Q: Which surface of the target does the binder cover?

A: The target is a nucleotidyltransferase family protein from Micrococcales, possibly just one domain of it. The binder, a nanobody, starts on a helical patch of exposed phenylalanines with acidic residues alongside. All structures and binding outcomes here are computed rather than measured.

Q: The target sequence is: MTGISYDPERLREIGERYGVARLDVFGSASRGDGHSESDIDLLYEFKPGTRLGFAFFALEDELTELFGRPVDLVARDSVNEYIRPQVVLDARPLYAA

The starting nanobody is: QVQLVESGGGLVQAGGSLRLSCAASGYSLSDYDMGWYRQAPGKERELVAGIPKGRNSRYYADSVKGRFTISRDNAKNTVYLQMNSLKPEDTAVYYCAAADSSTSDNFYWGQGTQVTVSS

Folding the sequences together gives this model.
Amino acid sequence: MTGISYDPERLREIGERYGVARLDVFGSASRGDGHSESDIDLLYEFKPGTRLGFAFFALEDELTELFGRPVDLVARDSVNEYIRPQVVLDARPLYAA
Amino acid sequence: QVQLVESGGGLVQAGGSLRLSCAASGYSLSDYDMGWYRQAPGKERELVAGIPKGRNSRYYADSVKGRFTISRDNAKNTVYLQMNSLKPEDTAVYYCAAADSSTSDNFYWGQGTQVTVSS
């Protein structure tokens, strides 16, 4: 994550608490204005059997606090329906259990 | 007391649509995480769609993405679930739920509304 300071140990603790198997960061080929990239887009995968319910929103909040910027969580298996696959080809590993 | 009342369930053919409503009384929905859970026979309740308080994020279970849309009308103190392209596997009792904290284990539940999708 270029240009964003965060505590990697805190990220590991969050990932363990919420049963996260993987997080990758991917960029938006966005609006081209350079200063409006306030959100961090993350692809997520949960460990088998993880069912968060409303705690999904707590995960979003903790990641937002960790990075100091809003976080958008996108399920990896939703990419073909909602996100063009070429956008995620530039995804970079952030966390793995 | 906080009360949630669901409506809009029923029998519908596969490929059809239903709109569920959840009317709240006793508090403002804007102060709560809101969602729709469902429970099929022999299964645990699962969160199908949710809206957190205070922001525009939405949650959808993988099995309903692109087909279901959750929305909130604060003026009517009501949460909706628009269900399109229904499948027999969507058959369940649908419950409206509210939590005052995303980490709370104390939820308010409606009585549930049956949705049955015939093939």

Numbering each chain sequentially, how do they meet?

A: Binder D33, Y37, L47, A97, A99 and F107 surround target F54. Binder P52, Y59 and S102 lie against target F57, while binder R55 forms salt bridges with target E60 and D61.

Q: The first round changes G to F at position 35, in CDR1, where the glycine grazes target F54. What happens?

A: Predicted affinity decreases sharply. No reliable pose emerges, perhaps because there is no room for a ring so close to target F54.

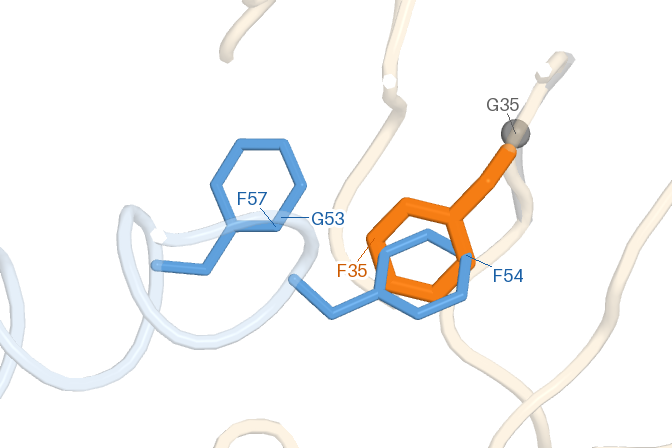
G to F at position 35, overlaid on the earlier pose near target G53, F54 and F57, with the old side chain gray, the new one orange and target residues blue. Dashes in these pictures mark polar contacts in a single prediction; the text counts only contacts that most of the models share.

Q: What about P to K at position 52, in CDR2? The proline rests on target F57.

A: That is expected to hurt. The lysine touches target F57 and E60 and pairs with D61, but binder R55 loses its own bridge to D61, and binder L47 leaves target F54. The new charge may simply compete with the arginine.

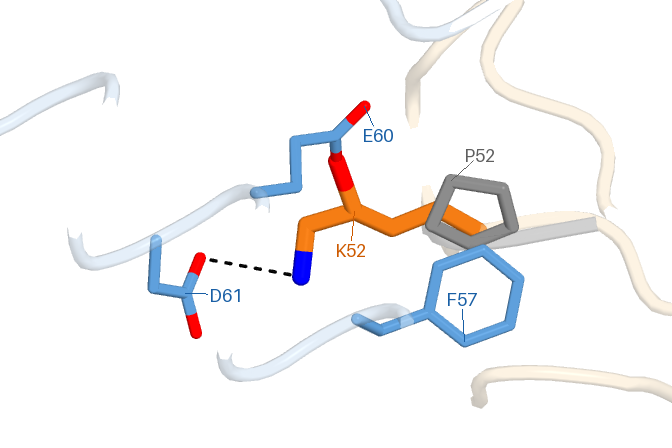
P to K at position 52, with target F57, E60 and D61.

Q: Binder Y59 lies against target F56 and F57. How does Y to N at position 59 fare?

A: It is expected to be a weaker binder. Asparagine reaches both rings, but binder L47 loses target F54. A smaller side chain probably covers this hydrophobic patch less well.

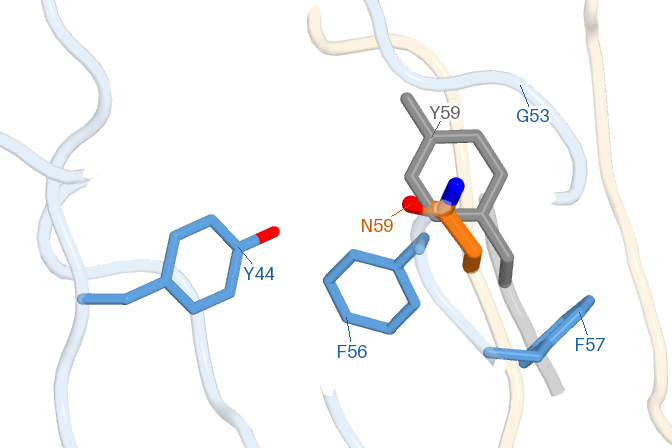
Y to N at position 59, with target Y44, G53, F56 and F57.

Q: And R to Y at position 55? Besides its salt bridges, the arginine hydrogen-bonds to the backbone of target F57.

A: Predicted affinity decreases. Tyrosine only brushes target E60, D61 and T64, and losing a positive charge beside two acids is the likely cost.

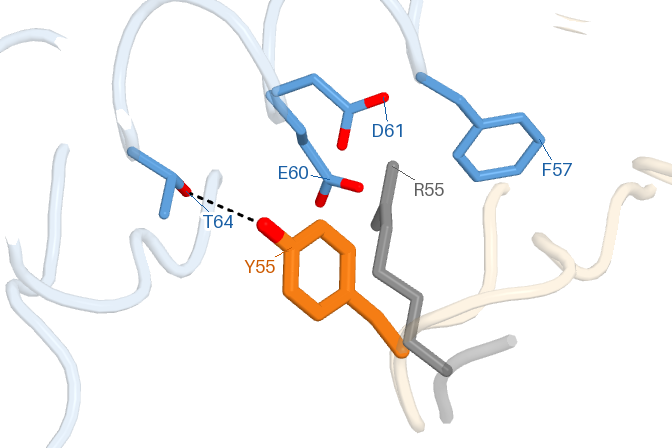
R to Y at position 55, with target F57, E60, D61 and T64.

Q: Next is G to D at position 50, where the glycine lightly touches target F57.

A: This is expected to hurt badly, and the model finds no convincing pose. A carboxylate may be both too large and too polar for a tight spot beside a phenylalanine. The starting design remains the current lead.

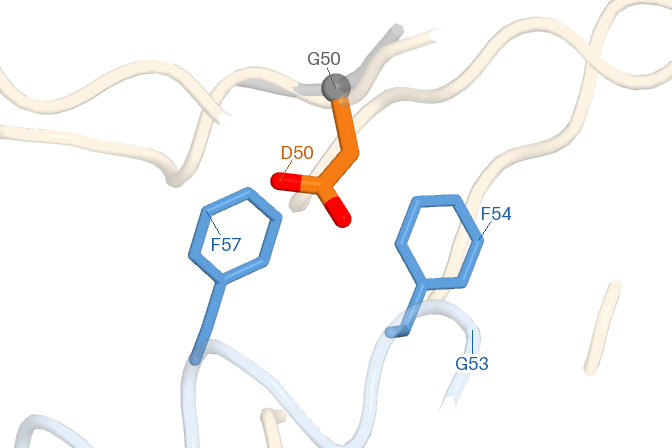
G to D at position 50, overlaid on the earlier pose near target G53, F54 and F57.

Q: What does D to N at position 33 do? The aspartate sits against target F54.

A: Predicted affinity increases greatly, and this becomes the current lead. The pose shifts, placing the asparagine on target F57. Binder P52 gains target E60, and binder R55 trades its bridge to target D61 for a hydrogen bond with T64. Binder Y59 leaves target F57, and binder D62 escapes the like charge of target D77. A neutral amide is probably easier to bury among aromatic rings than a similarly shaped carboxylate.

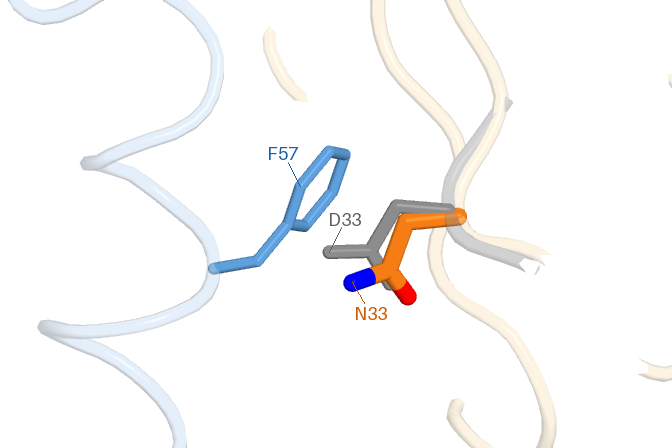
D to N at position 33, with target F57.

Q: In the current lead, binder Y59 nestles against target Y44, F46 and F56. What about Y to F at position 59?

A: The variant is expected to be a much weaker binder. The pose moves, and the ring lies on target F56 and F57, as at the start. The hydroxyl may help hold the newer arrangement, though no specific bond accounts for that.

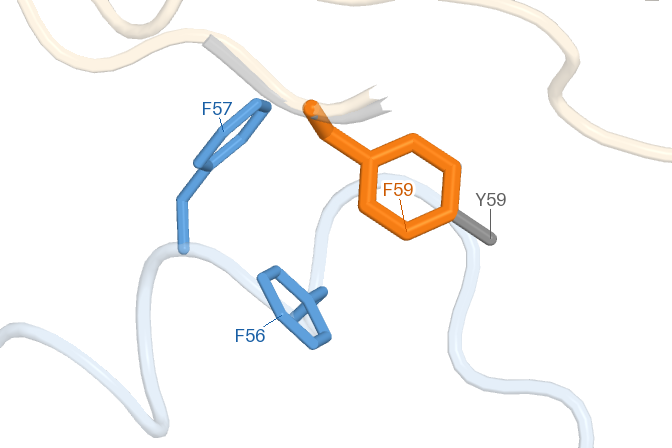
Y to F at position 59, with target F56 and F57.

Q: In CDR3, binder A99 contacts target F54. How does A to L at position 99 turn out?

A: Predicted affinity decreases steeply. Leucine still touches target F54, but binder S102 loses target A58 and binder R55 packs less well at target T64. The extra bulk may nudge the partners apart.

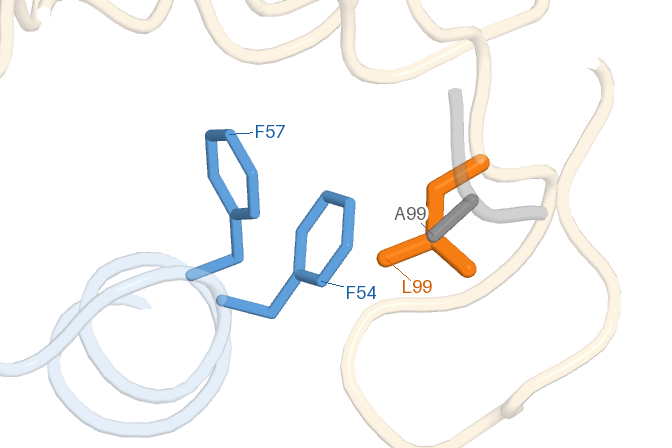
A to L at position 99, with target F54 and F57.

Q: Then comes I to E at position 51, whose isoleucine hardly reaches target F57.

A: It is expected to hurt considerably. Glutamate makes just as little contact, yet the pose shifts and binder N33 moves from target F57 to F54. This position usually points into a nanobody's core, where a charge could unsettle CDR2.

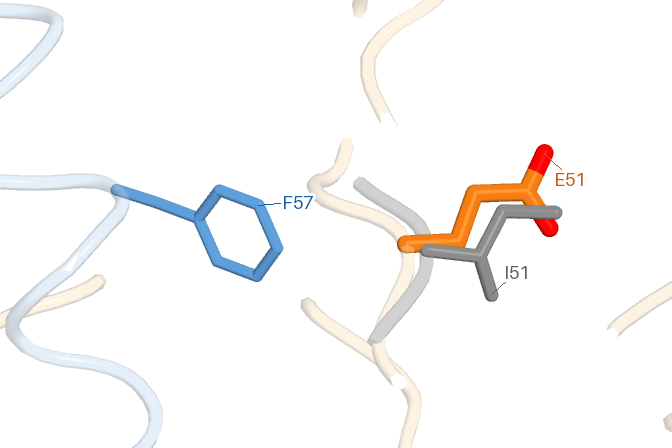
I to E at position 51, with target F57.

Q: What about A to H at position 99, again replacing the alanine on target F54?

A: Predicted affinity decreases by a wide margin. Histidine reaches target F54 and F57, but binder Y37 and L47 both lose F54, including the hydrogen bond from Y37 to its backbone. Together with leucine, this suggests that the space suits a small residue.

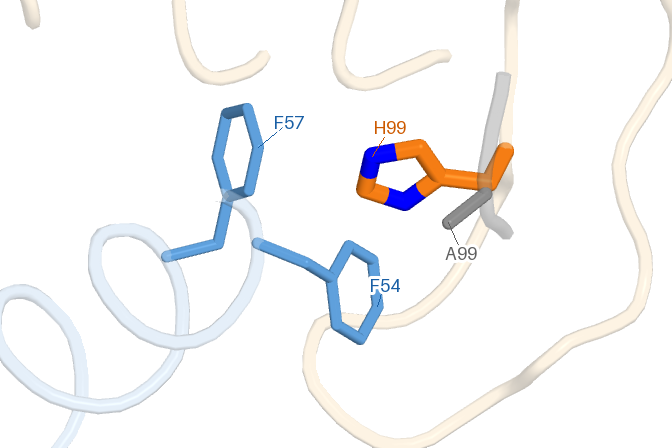
A to H at position 99, with target F54 and F57.

Q: Binder N56 leans on target D72 and hydrogen-bonds to it through the backbone. What follows from N to S at position 56?

A: A far weaker binder is expected. Serine scarcely touches target D72, and binder R55 lets go of target T64. Asparagine may support the loop shape these contacts need.

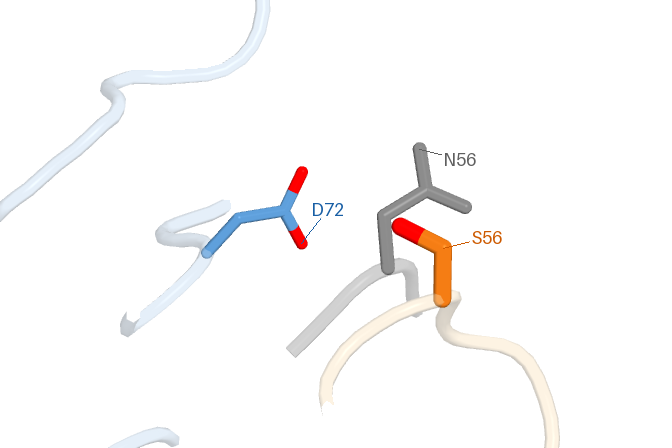
N to S at position 56, with target D72.

Q: Now R to K at position 58. The backbone of this arginine hydrogen-bonds to target Y44 and to the backbone of target L73.

A: Predicted affinity decreases heavily, although the charge is kept. The pose shifts and both bonds vanish, leaving lysine just brushing target F57. Since those bonds use the binder's backbone, they don't explain why the side chain matters.

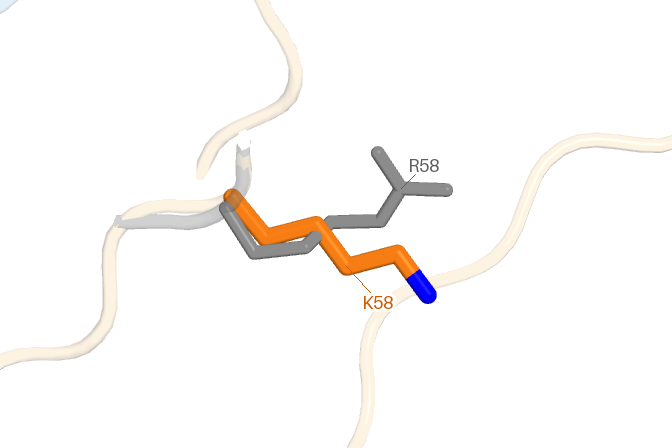
R to K at position 58, with no target residue near enough to draw.

Q: And S to T at position 57? The serine touches target F56 and L73, and hydrogen-bonds to target E60 and the L73 backbone.

A: That is expected to hurt a great deal. In a shifted pose, threonine keeps only a faint contact with target E60. Its added methyl probably doesn't fit this closely enclosed site.

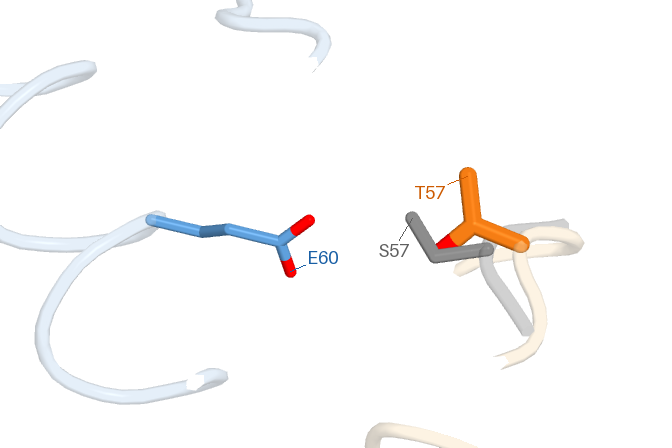
S to T at position 57, with target E60.

Q: Binder F107, in CDR3, rests on target F54. How does F to L at position 107 fare?

A: It is expected to be a stronger binder and becomes the current lead, keeping N33. Leucine holds the contact with target F54, and binder A97 now touches that ring too. A smaller hydrophobic side chain may let it settle more snugly.

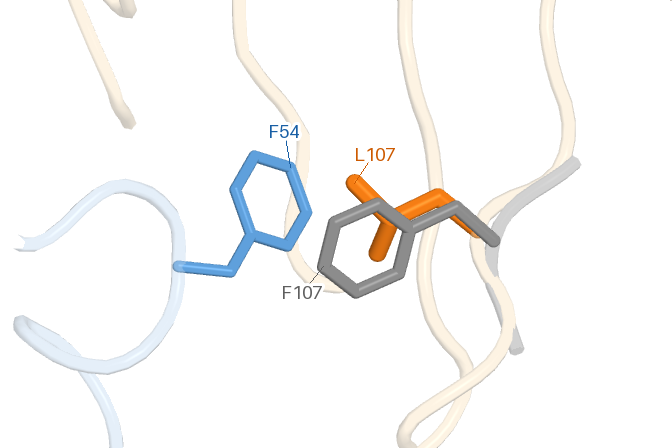
F to L at position 107, with target F54.

Q: What about R to K at position 55? Here the arginine lies along target E60, T64 and P70, hydrogen-bonding to T64 and the backbone of target V71.

A: Predicted affinity decreases greatly. Lysine forms salt bridges with target E60 and D61, but the arginine's hydrogen bonds go, and binder N56 loses target D72. Charge alone seems insufficient: neither lysine nor tyrosine offers arginine's broad group of hydrogen-bond donors.

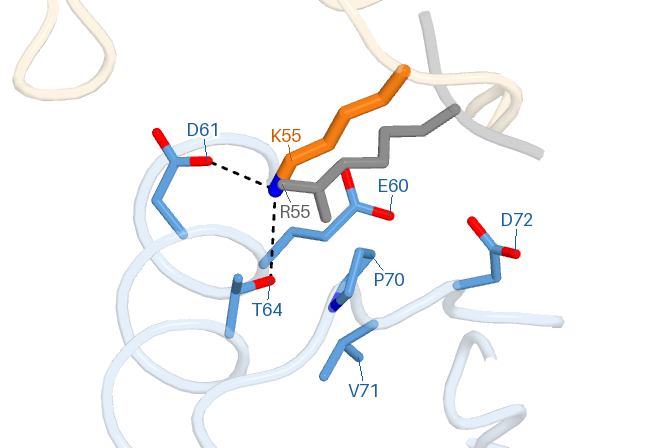
R to K at position 55, with target E60, D61, T64, P70, V71 and D72.

Q: Binder N33 now contacts both target F54 and F57. What does N to T at position 33 do?

A: The change is expected to hurt severely. Threonine touches both rings, but the pose moves, breaking the bonds from binder R55 to target V71 and binder N56 to target D72. Being neutral is apparently not enough, so asparagine's shape probably matters too.

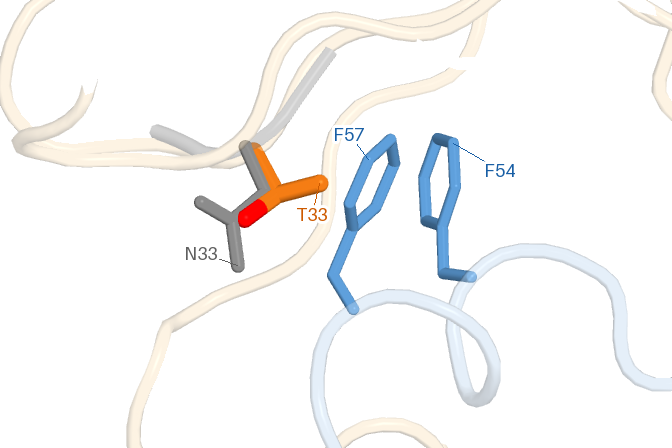
N to T at position 33, with target F54 and F57.

Q: How about R to T at position 58, where the backbone bonds to target Y44 and L73?

A: This is expected to be a much weaker binder. The pose shifts, threonine has no lasting target contact, and binder D62 again approaches target D77. As lysine also loses these bonds, arginine may support the local backbone indirectly.

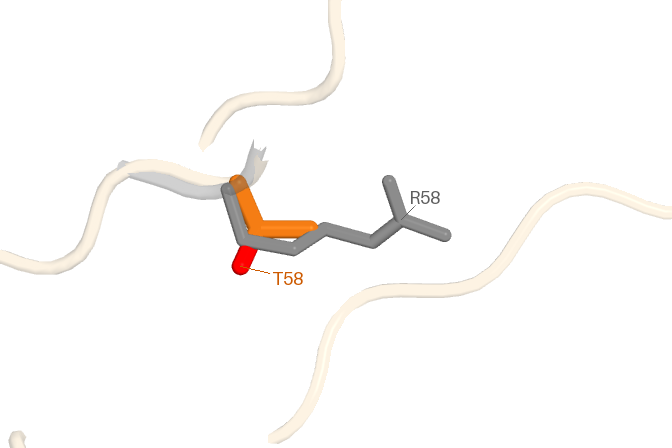
R to T at position 58, with no target residue near enough to draw.

Q: With L107 in place, what comes of Y to F at position 59? The tyrosine still touches target Y44, F46 and F56.

A: Again, predicted affinity decreases sharply. The pose shifts, the ring moves onto target F56 and F57, and binder R55 loses target V71. Seeing this in two backgrounds strengthens the inference that the hydroxyl matters.

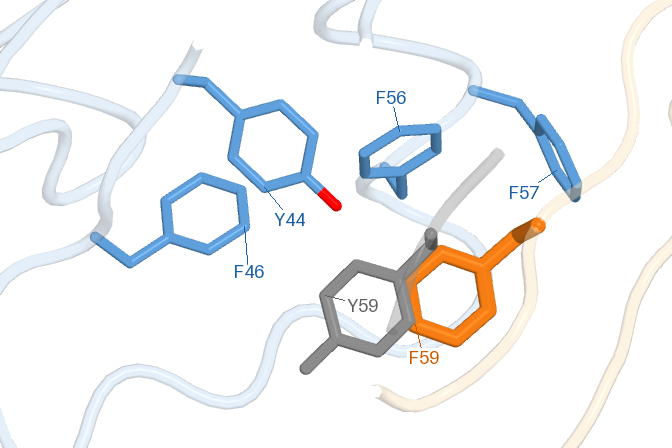
Y to F at position 59, with target Y44, F46, F56 and F57.

Q: And Y to K at position 59, replacing the same tyrosine in that aromatic cluster?

A: It is expected to hurt substantially. The pose shifts, and lysine lies on target F56 and F57, away from Y44 and F46. Binder N56 also loses its bond to target D72. The three replacements tried suggest that this position needs both a ring and a polar tip.

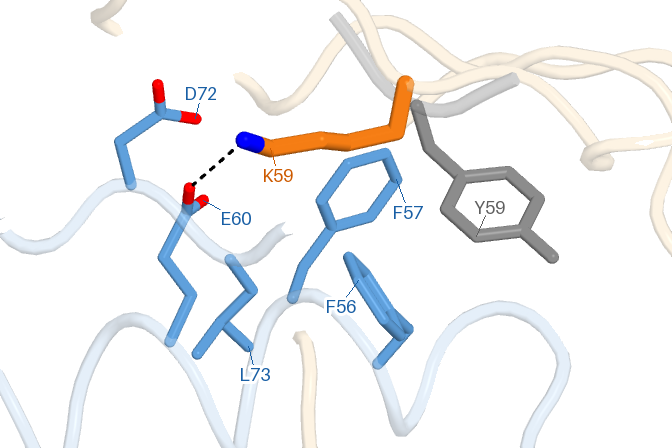
Y to K at position 59, with target F56, F57, E60, D72 and L73.

Q: Which design comes out best overall?

A: The one carrying D to N at position 33 and F to L at position 107. It has a confidently modelled interface and is expected to be a much stronger binder than the start.

Its sequence is: QVQLVESGGGLVQAGGSLRLSCAASGYSLSDYNMGWYRQAPGKERELVAGIPKGRNSRYYADSVKGRFTISRDNAKNTVYLQMNSLKPEDTAVYYCAAADSSTSDNLYWGQGTQVTVSS

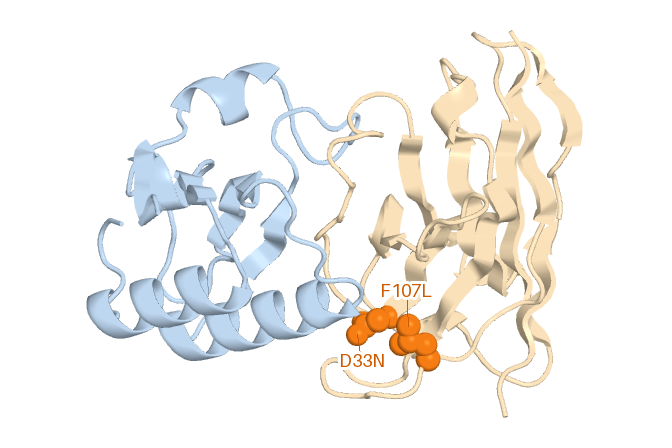
The whole final complex, with the target pale blue, the binder pale orange and the changed side chains as orange spheres.

Q: What does this target want from a binder?

A: The predictions favor a close, uncharged fit around target F54 and F57. On the binder, that means asparagine at 33, leucine at 107, a small alanine at 99 and glycines at 35 and 50, with Y37, L47, P52 and A97 completing the enclosure.

They also favor a CDR2 that lies along the target's strands. Binder R55 bonds to target T64 and V71, binder N56 to target D72, and binder S57 to target E60 and L73. The backbone of binder R58 bonds to target Y44 and L73, while binder Y59 meets target Y44, F46 and F56.

The changes to avoid are extra bulk around target F54, acids at binder positions 33, 50 and 51, and lysine at 52. In the predictions, even conservative swaps from 55 to 59 are costly, and gaining a salt bridge does not make up for disturbing that fit.